# Designing a minibinder against a Sphingomonas SH3 domain-containing protein

The target is a bacterial dipeptidyl-peptidase SH3 domain-containing protein from Sphingomonas.

Target sequence: MIPTGGRPSGSSPTPIAEAPAGGFPLAGPSTHPDPRTHAYRQDLADIALAGTVIASHYAEPLQCHVARAAALKAGPSAESETLAELEPGASIRILDRSRGWVWGYAGGLVGYVSAAAVGA

Starting binder sequence: QSKAERIVEAQAQLISRIMAAGDYSLEEAEMLKGYLETYLSRARREGFSKKLISRLENLHKEVLERIERLRAAQ

A model of the two together, with the target as the first chain:
């Protein structure tokens, strides 16, 4: 089944990561996967999305866990929207670690977690 | 075949579908050109298959021709 549901307000890909400078929102001529639940941005995407979205690089998510309570944030900033609260031991799958943040999946959502809260 | 090569193959397939659809602007064509040049440089440097390199070269030529047409139409 192909997801055809409505897009949440503000669901279009937005440049959240600081490393990749802004660019054009080119993700392909068809439907765009929901960026709240599918990890992609202009510079980096989940390898599972290769062939679906265009990015400069692709990475396989690395299984990790939260070592202490932390927030899943919409951007790489303590000031950004909190998407979820993560308890110690919660599973996360990361694609990138940069500038004090990790980026990837937690609780079925895509976002940023303070690198200080991630185990090992 | 390495993971890097499989990724570039998947990206070439996606770009091929985008270009076949034909509904892309000059700005989008410039972005596709940049991605193709990045992939082609990597493919040559890392010795990916001749088939993949040739596919990337053909896509690159096509996007350059499209850019010329789009610029001429402005």
């Amino acid at each position: 089944m192909i997801p055809t549901g409505g897009r949440p307000s503000g669901s279009s890909p937005t440049p959240i990561a600081e490393a990749p400078a802004g660019g054009f929102p080119l993700a392909g001529p068809s439907t765009h996967p929901d960026p709240r639940t599918h990890a992609y941005r202009q510079d980096l995407a989940d390898i599972a999305l290769a062939g679906t979205v265009i990015a400069s690089h692709y990475a396989e998510p690395l299984q990790c866990h939260v070592a202490r309570a932390a927030a899943l944030k919409a951007g790489p900033s303590a000031e950004s929207e909190t998407l979820a609260e993560l308890e110690p031991g919660a599973s996360i799958r990361i694609l990138d670690r940069s500038r004090g943040w990790v980026w990837g999946y937690a609780g079925g959502l895509v976002g940023y977690v303070s690198a200080a809260a991630v185990g090992a | 075949q390495s993971k890097a090569e499989r990724i570039v193959e998947a990206q070439a397939q996606l770009i091929s579908r985008i270009m076949a659809a034909g509904d892309y602007s000059l700005e989008e064509a410039e972005m596709l050109k940049g991605y193709l040049e990045t992939y082609l440089s990597r493919a040559r440097r890392e010795g990916f298959s001749k088939k993949l390199i040739s596919r990337l070269e053909n896509l690159h030529k096509e996007v350059l021709e499209r850019i010329e047409r789009l610029r001429a139409a402005q």

All structures and effects described here are computed predictions, and none has been confirmed by experiment.

## Along the binder's second helix

What does p.Gly34Pro do in helix 2? The starting binder has no reliable placement on the target, so Gly34 has no contacts to assign. Predicted affinity increases, and this mutant becomes the running best. The binder now takes up a defined pose, though Pro34 makes no consistent contact with the target. Proline restricts the backbone and often bends a helix, so it may act through the binder's shape.

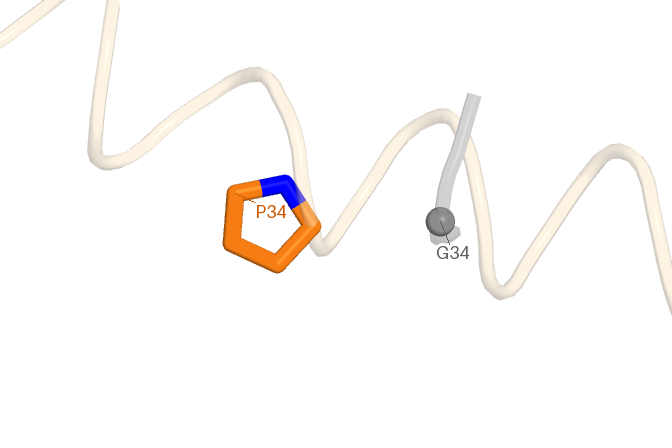
Close-up of p.Gly34Pro, with the old residue gray and the new one orange; target residues, blue in close-ups, are too distant to be drawn here. Only one of the repeated predictions is pictured each time, with dashes for its possible hydrogen bonds; the text counts only contacts that most of the models share.

What follows from p.Arg42Met, farther along the helix? Arg42 has no regular partner on the target. Computed binding goes down. Met42 finds no partner either, and binder Tyr35 loses its hydrogen bond to the backbone of target Gln42. The effect seems indirect, and that lost bond need not be its cause.

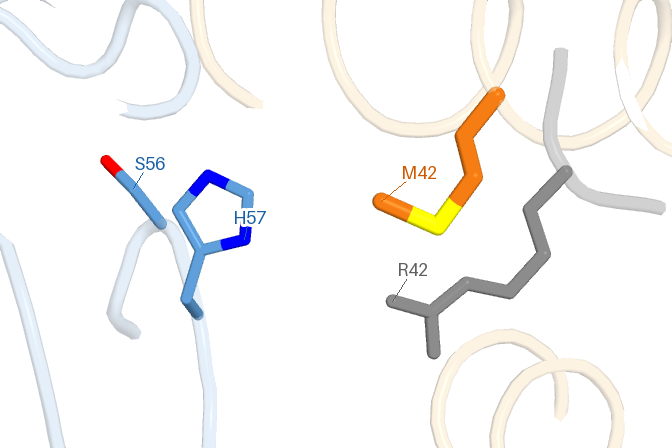
The p.Arg42Met substitution, with target Ser56 and His57.

How does the binder respond to an aromatic ring, in p.Glu27Tyr? Glu27, early in helix 2, makes no lasting target contact. Predicted affinity is essentially unchanged, so the running best keeps glutamate. Tyr27 does rest against target Pro25, but this added contact apparently brings little net benefit.

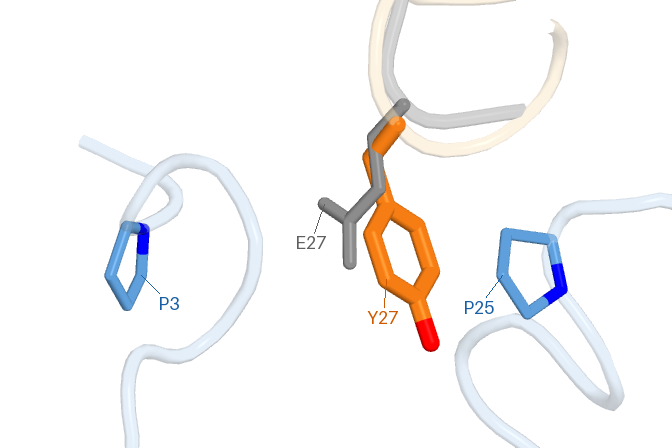
The p.Glu27Tyr substitution, with target Pro3 and Pro25.

## The target loop from Gly51 to Ala55

Does side-chain shape matter in p.Leu14Ile? Leu14, in helix 1, lies against target Gly51, Thr52, Val53 and Ile54. Predicted affinity decreases sharply, and the binder can no longer be placed with confidence. Isoleucine matches leucine in size but branches closer to the backbone, which probably spoils the fit against this loop.

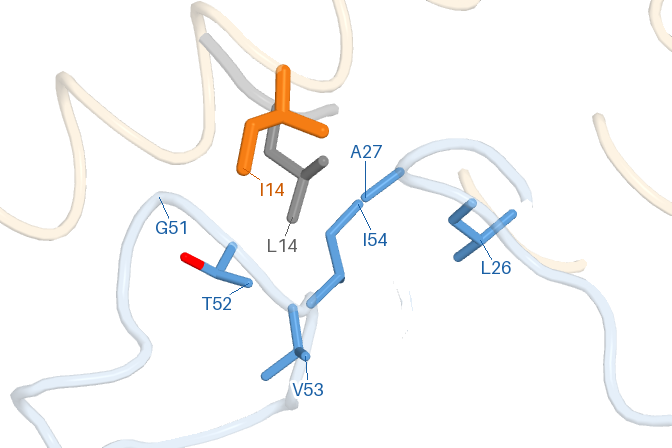
The p.Leu14Ile substitution, with target Leu26, Ala27 and Gly51 through Ile54.

What happens with p.Tyr39Ile? Tyr39, in helix 2, forms a hydrogen bond to the backbone of target Ala55. The substitution is expected to reduce affinity greatly, and it leaves no dependable pose. Isoleucine has neither the reach of the ring nor its hydroxyl, and either loss could be responsible.

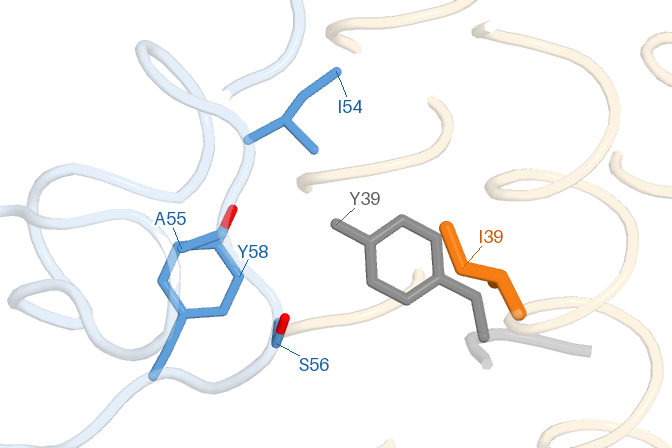
The p.Tyr39Ile substitution, with target Ile54, Ala55, Ser56 and Tyr58.

What about a smaller side chain in helix 1, with p.Leu14Ala? Leu14 again starts out covering target Gly51 through Ile54. Computed binding goes down steeply, and the binder's placement becomes uncertain. Alanine's methyl group is probably too short to cover the loop. Taken with the isoleucine mutant, this suggests that both the bulk and the shape of leucine count.

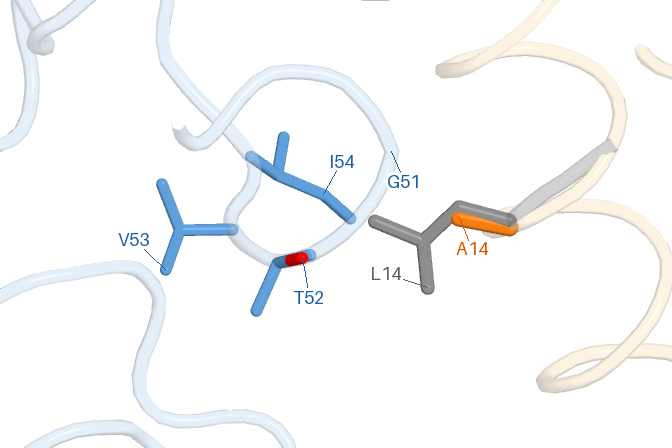
The p.Leu14Ala mutant laid onto the earlier pose, with target Gly51 through Ile54.

## The binder's connecting loop and the patch around target Ile47

What does p.Ser25Leu change in the loop between the helices? Ser25 has no persistent contact with the target. Predicted affinity stays about level, and serine is retained. Leu25 also stays off the target, and although binder Glu28 gains a contact with target Pro25, it brings no evident advantage.

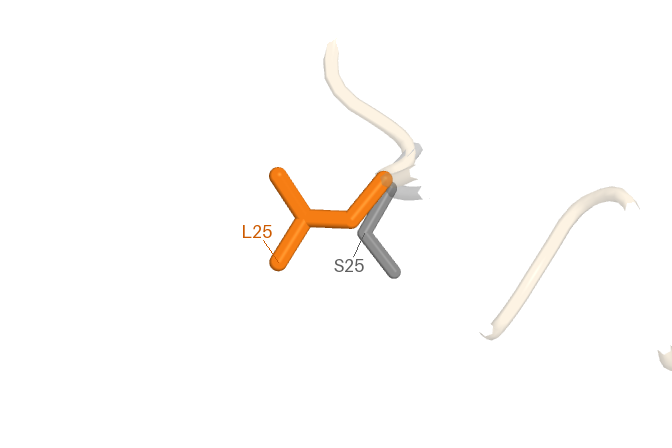
The p.Ser25Leu substitution, with the old binder laid onto the new pose and no target residue near enough to draw.

How does p.Ile7Met + p.Ser25Gln fare? Ile7, in helix 1, nestles against target Ile47, Ala50 and Tyr58, while Ser25 has no regular partner. The pair is expected to reduce affinity, and no reliable pose emerges. A long, flexible methionine may suit this hydrophobic patch less well than a compact branched residue. The tolerance for leucine at position 25 also points toward position 7, but neither substitution is tested alone.

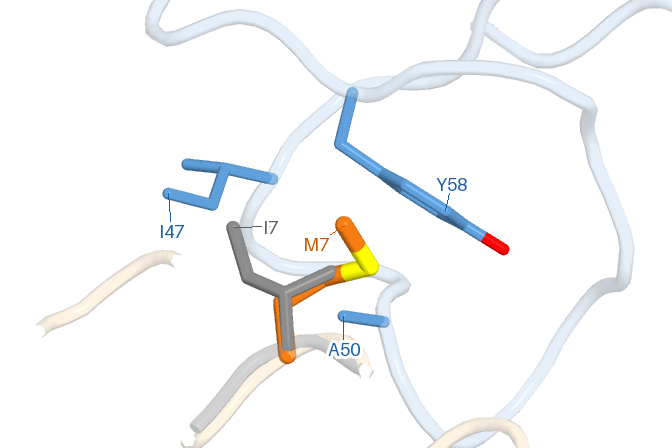
The p.Ile7Met substitution laid onto the earlier pose, with target Ile47, Ala50 and Tyr58.

What comes of the conservative pair p.Lys3Arg + p.Ile7Val? Lys3 leans on target Ile47 and forms a salt bridge with target Glu60; a helical turn away, Ile7 meets target Ile47, Ala50 and Tyr58. Computed binding goes up, and both substitutions enter the running best. Arg3 and Val7 keep the same partners while the pose shifts. The smaller valine may let the helix settle more comfortably, or arginine may pair better with the glutamate; this mutant cannot separate the two.

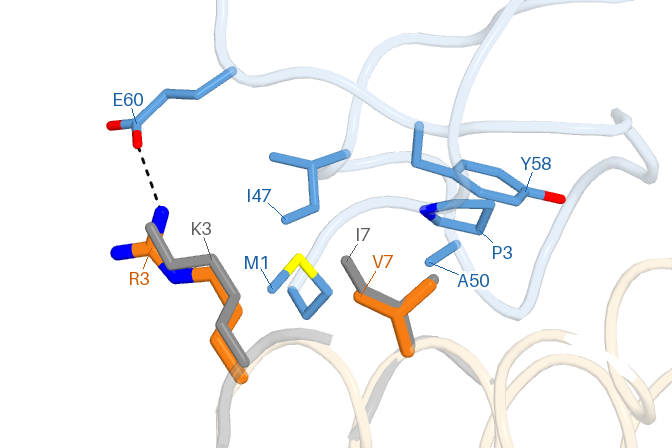
The p.Lys3Arg + p.Ile7Val pair, with the old binder laid onto the new pose near target Ile47, Ala50, Tyr58 and Glu60.

## Around target Phe24 and Tyr58

What is the effect of p.Glu28Asp + p.Leu32Ile in helix 2? In the running best, Glu28 touches target Leu26 and Ala27 and hydrogen-bonds to the Ala27 backbone, while Leu32 rests on target Phe24. Predicted affinity decreases. The binder moves, both new residues meet target Leu26, and their contacts with Ala27 and Phe24 are gone. Aspartate's shorter reach and isoleucine's different branching could each contribute.

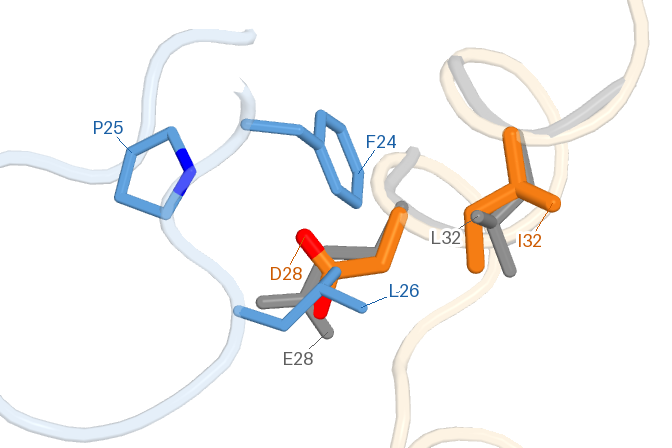
The p.Glu28Asp + p.Leu32Ile pair, with the old binder laid onto the new pose near target Phe24, Pro25 and Leu26.

What do two lysines do, in p.Gln11Lys + p.Arg45Lys? Gln11, in helix 1, hydrogen-bonds to the backbone of target Gly51 and Val53, and both touches and hydrogen-bonds to target Tyr58. Arg45, in helix 2, has no consistent target contact. Computed binding goes down by a wide margin, with no trustworthy pose. Position 11 is the likelier cause, though it is not isolated: a glutamine amide can both donate and accept hydrogen bonds, whereas lysine only donates and brings a charge that is costly to bury.

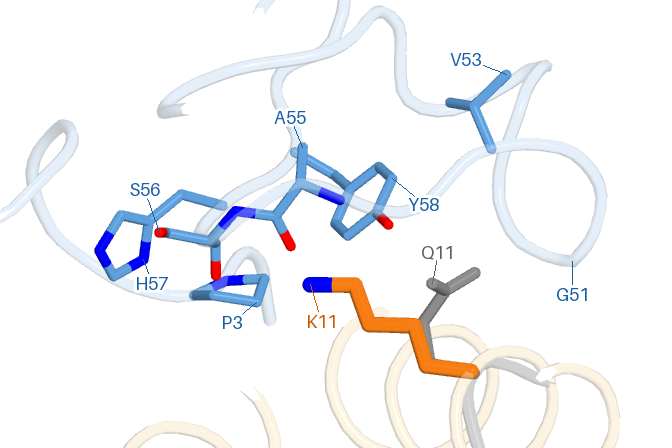
The p.Gln11Lys substitution laid onto the earlier pose, with target residues including Gly51, Val53 and Tyr58.

How does p.Leu32Ile behave on its own? Leu32 sits against target Phe24. This substitution is expected to reduce affinity. The pose shifts, and Ile32 holds no lasting target contact, suggesting that leucine's shape reaches the aromatic ring better. It could account for the earlier decrease with p.Glu28Asp + p.Leu32Ile, although that does not show the aspartate to be harmless.

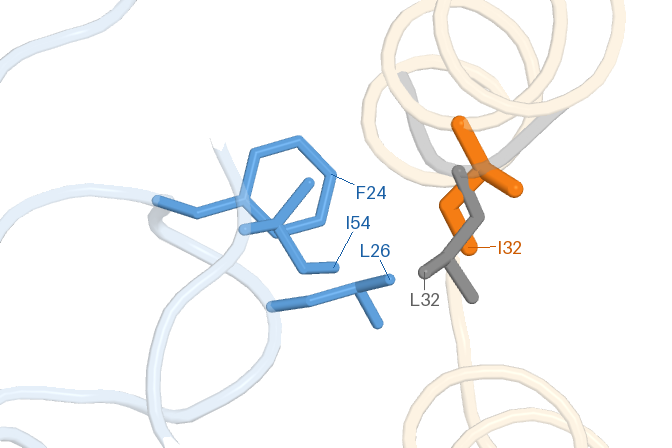
The p.Leu32Ile substitution, with target Phe24, Leu26 and Ile54.

What does removing a hydroxyl do, in p.Tyr35Phe? Tyr35, in helix 2, lies among target Phe24, Ile54, Ala55 and Ser56 and hydrogen-bonds to the backbone of target Gln42. Computed binding holds roughly steady, and tyrosine stays. In a shifted pose, Phe35 keeps those packing partners and touches Gln42 without the hydrogen bond. The ring therefore seems to matter more than the hydroxyl, and losing this bond is unlikely to explain the p.Arg42Met result by itself.

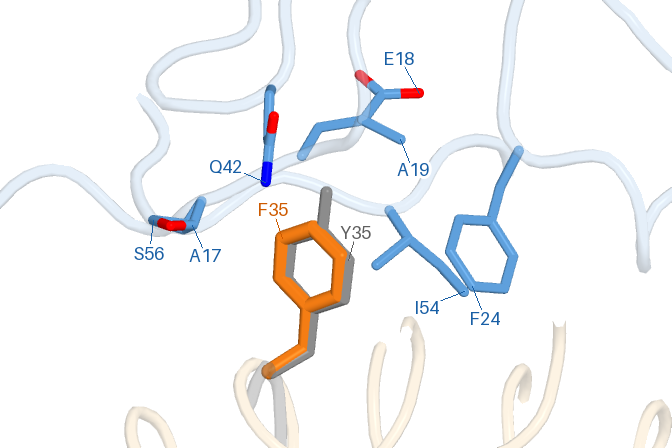
The p.Tyr35Phe substitution, with the old binder laid onto the new pose near target Phe24, Gln42, Ile54 and Ser56.

Where does p.Ile18Thr + p.Glu27Leu lead? Ile18, in helix 1, only grazes target Ile54, and Glu27 has no regular partner. Predicted affinity decreases. The binder repositions, with Thr18 against target Leu26 and Leu27 making no stable contact. A polar threonine may be a poor match for these hydrophobic neighbours, but an indirect effect of Leu27 cannot be excluded.

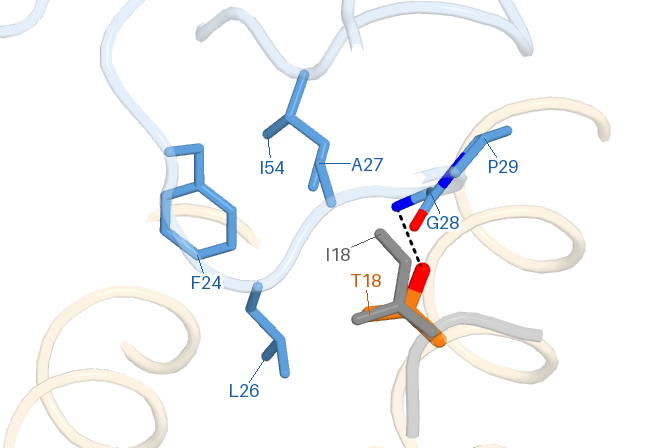
The p.Ile18Thr substitution, with target residues including Phe24, Leu26 and Ile54.

## The edges of the interface

What happens when p.Thr38Ile replaces a polar side chain in helix 2? Thr38 just brushes target Ser56 and His57. The substitution is expected to enhance affinity, and it joins the running best. The pose adjusts, and Ile38 sits against Ser56. Isoleucine keeps threonine's branching while adding nonpolar bulk, which plausibly turns a glancing contact into a snug one.

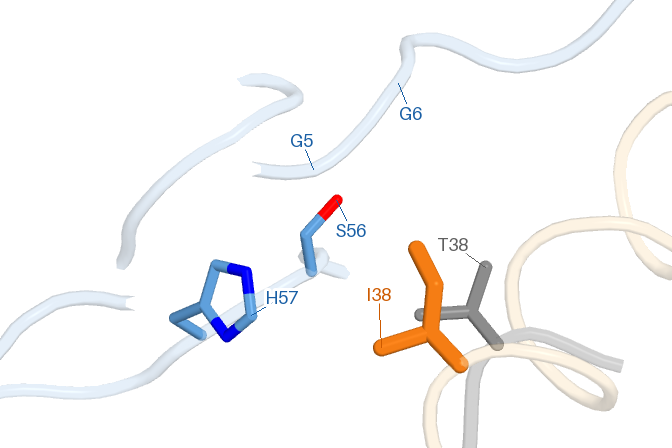
The p.Thr38Ile substitution, with target Gly5, Gly6, Ser56 and His57.

What does restoring the original residue with p.Arg3Lys reveal? Arg3 contacts target Ile47 and pairs with the charge of target Glu60. Predicted affinity hardly moves, so arginine remains. Lys3 makes the same interactions, and either long, positive side chain seems to serve. This points to Val7 as the source of the earlier paired gain, although the binder has since acquired Ile38.

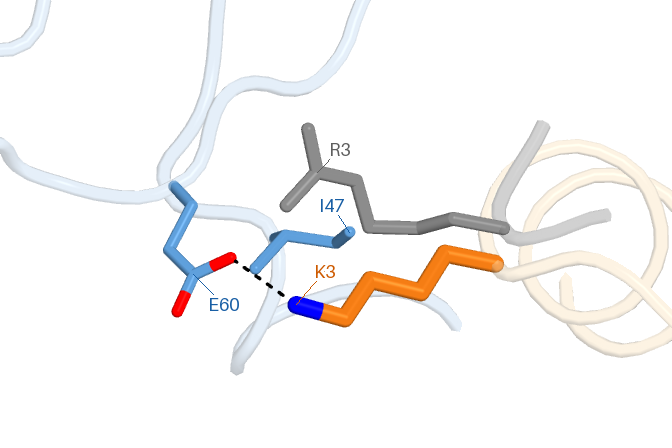
The p.Arg3Lys substitution, with target Ile47 and Glu60.

How does p.Met19Leu play out near the end of helix 1? Met19 does not consistently meet the target. Computed binding is much the same, and methionine is kept. Leu19 has no regular partner either, which probably explains the tolerance. Binder Glu28 picks up a contact with target Phe24, to no apparent benefit.

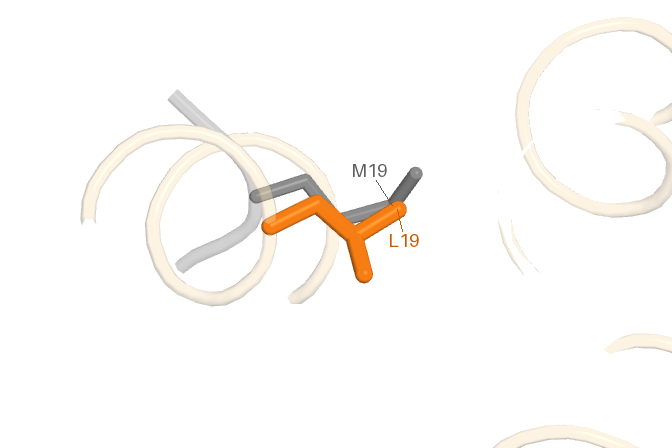
The p.Met19Leu substitution, with no target residue close enough to draw.

## The interface as a whole

The best design overall carries p.Lys3Arg + p.Ile7Val + p.Gly34Pro + p.Thr38Ile. Its predicted affinity is far higher than that of the starting binder, and its interface is modelled with confidence.

Final binder sequence: QSRAERVVEAQAQLISRIMAAGDYSLEEAEMLKPYLEIYLSRARREGFSKKLISRLENLHKEVLERIERLRAAQ

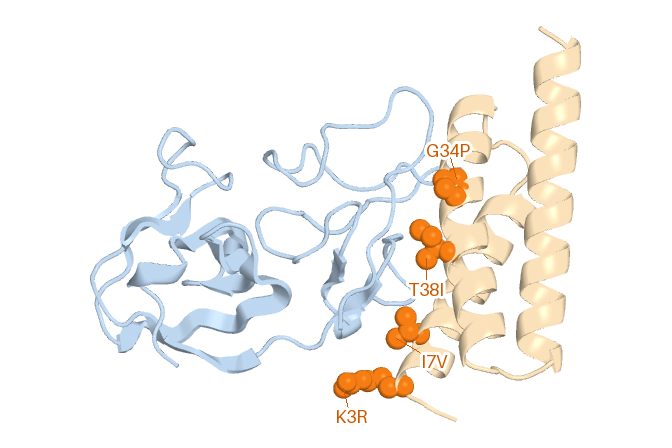
The final complex, with the target pale blue, the binder pale orange and the side chains that differ from the start as orange spheres.

On binder helix 1, the predictions favor a long, positive residue at position 3, beside target Ile47 and Glu60, and a compact hydrophobic one such as valine at position 7, against target Ile47, Ala50 and Tyr58. They favor glutamine at position 11 for hydrogen bonds to the target's loop backbone and Tyr58, and leucine at position 14 to cover that loop. Binder Ile18, which now rests on target Leu26, is probably best left hydrophobic.

On helix 2, they favor an aromatic ring at position 35, isoleucine at 38 against target Ser56, and tyrosine at 39 to reach the backbone of target Ala55. Binder Met31 lies against target Phe24 and Pro25, though no mutant tests it. Binder Leu32, Pro34 and Arg42 are preferred over the alternatives tried, despite not being among the final design's main contacts.

The predictions weigh most heavily against shrinking or rebranching binder Leu14, replacing Tyr39 with isoleucine and, on the evidence of a double mutant, putting lysine at position 11. They give no reason to add hydrophobic bulk at positions 25 or 27. What they favor is closely fitted side chains along the target loop from Ala50 to Ser56, supported by hydrogen bonds to its backbone.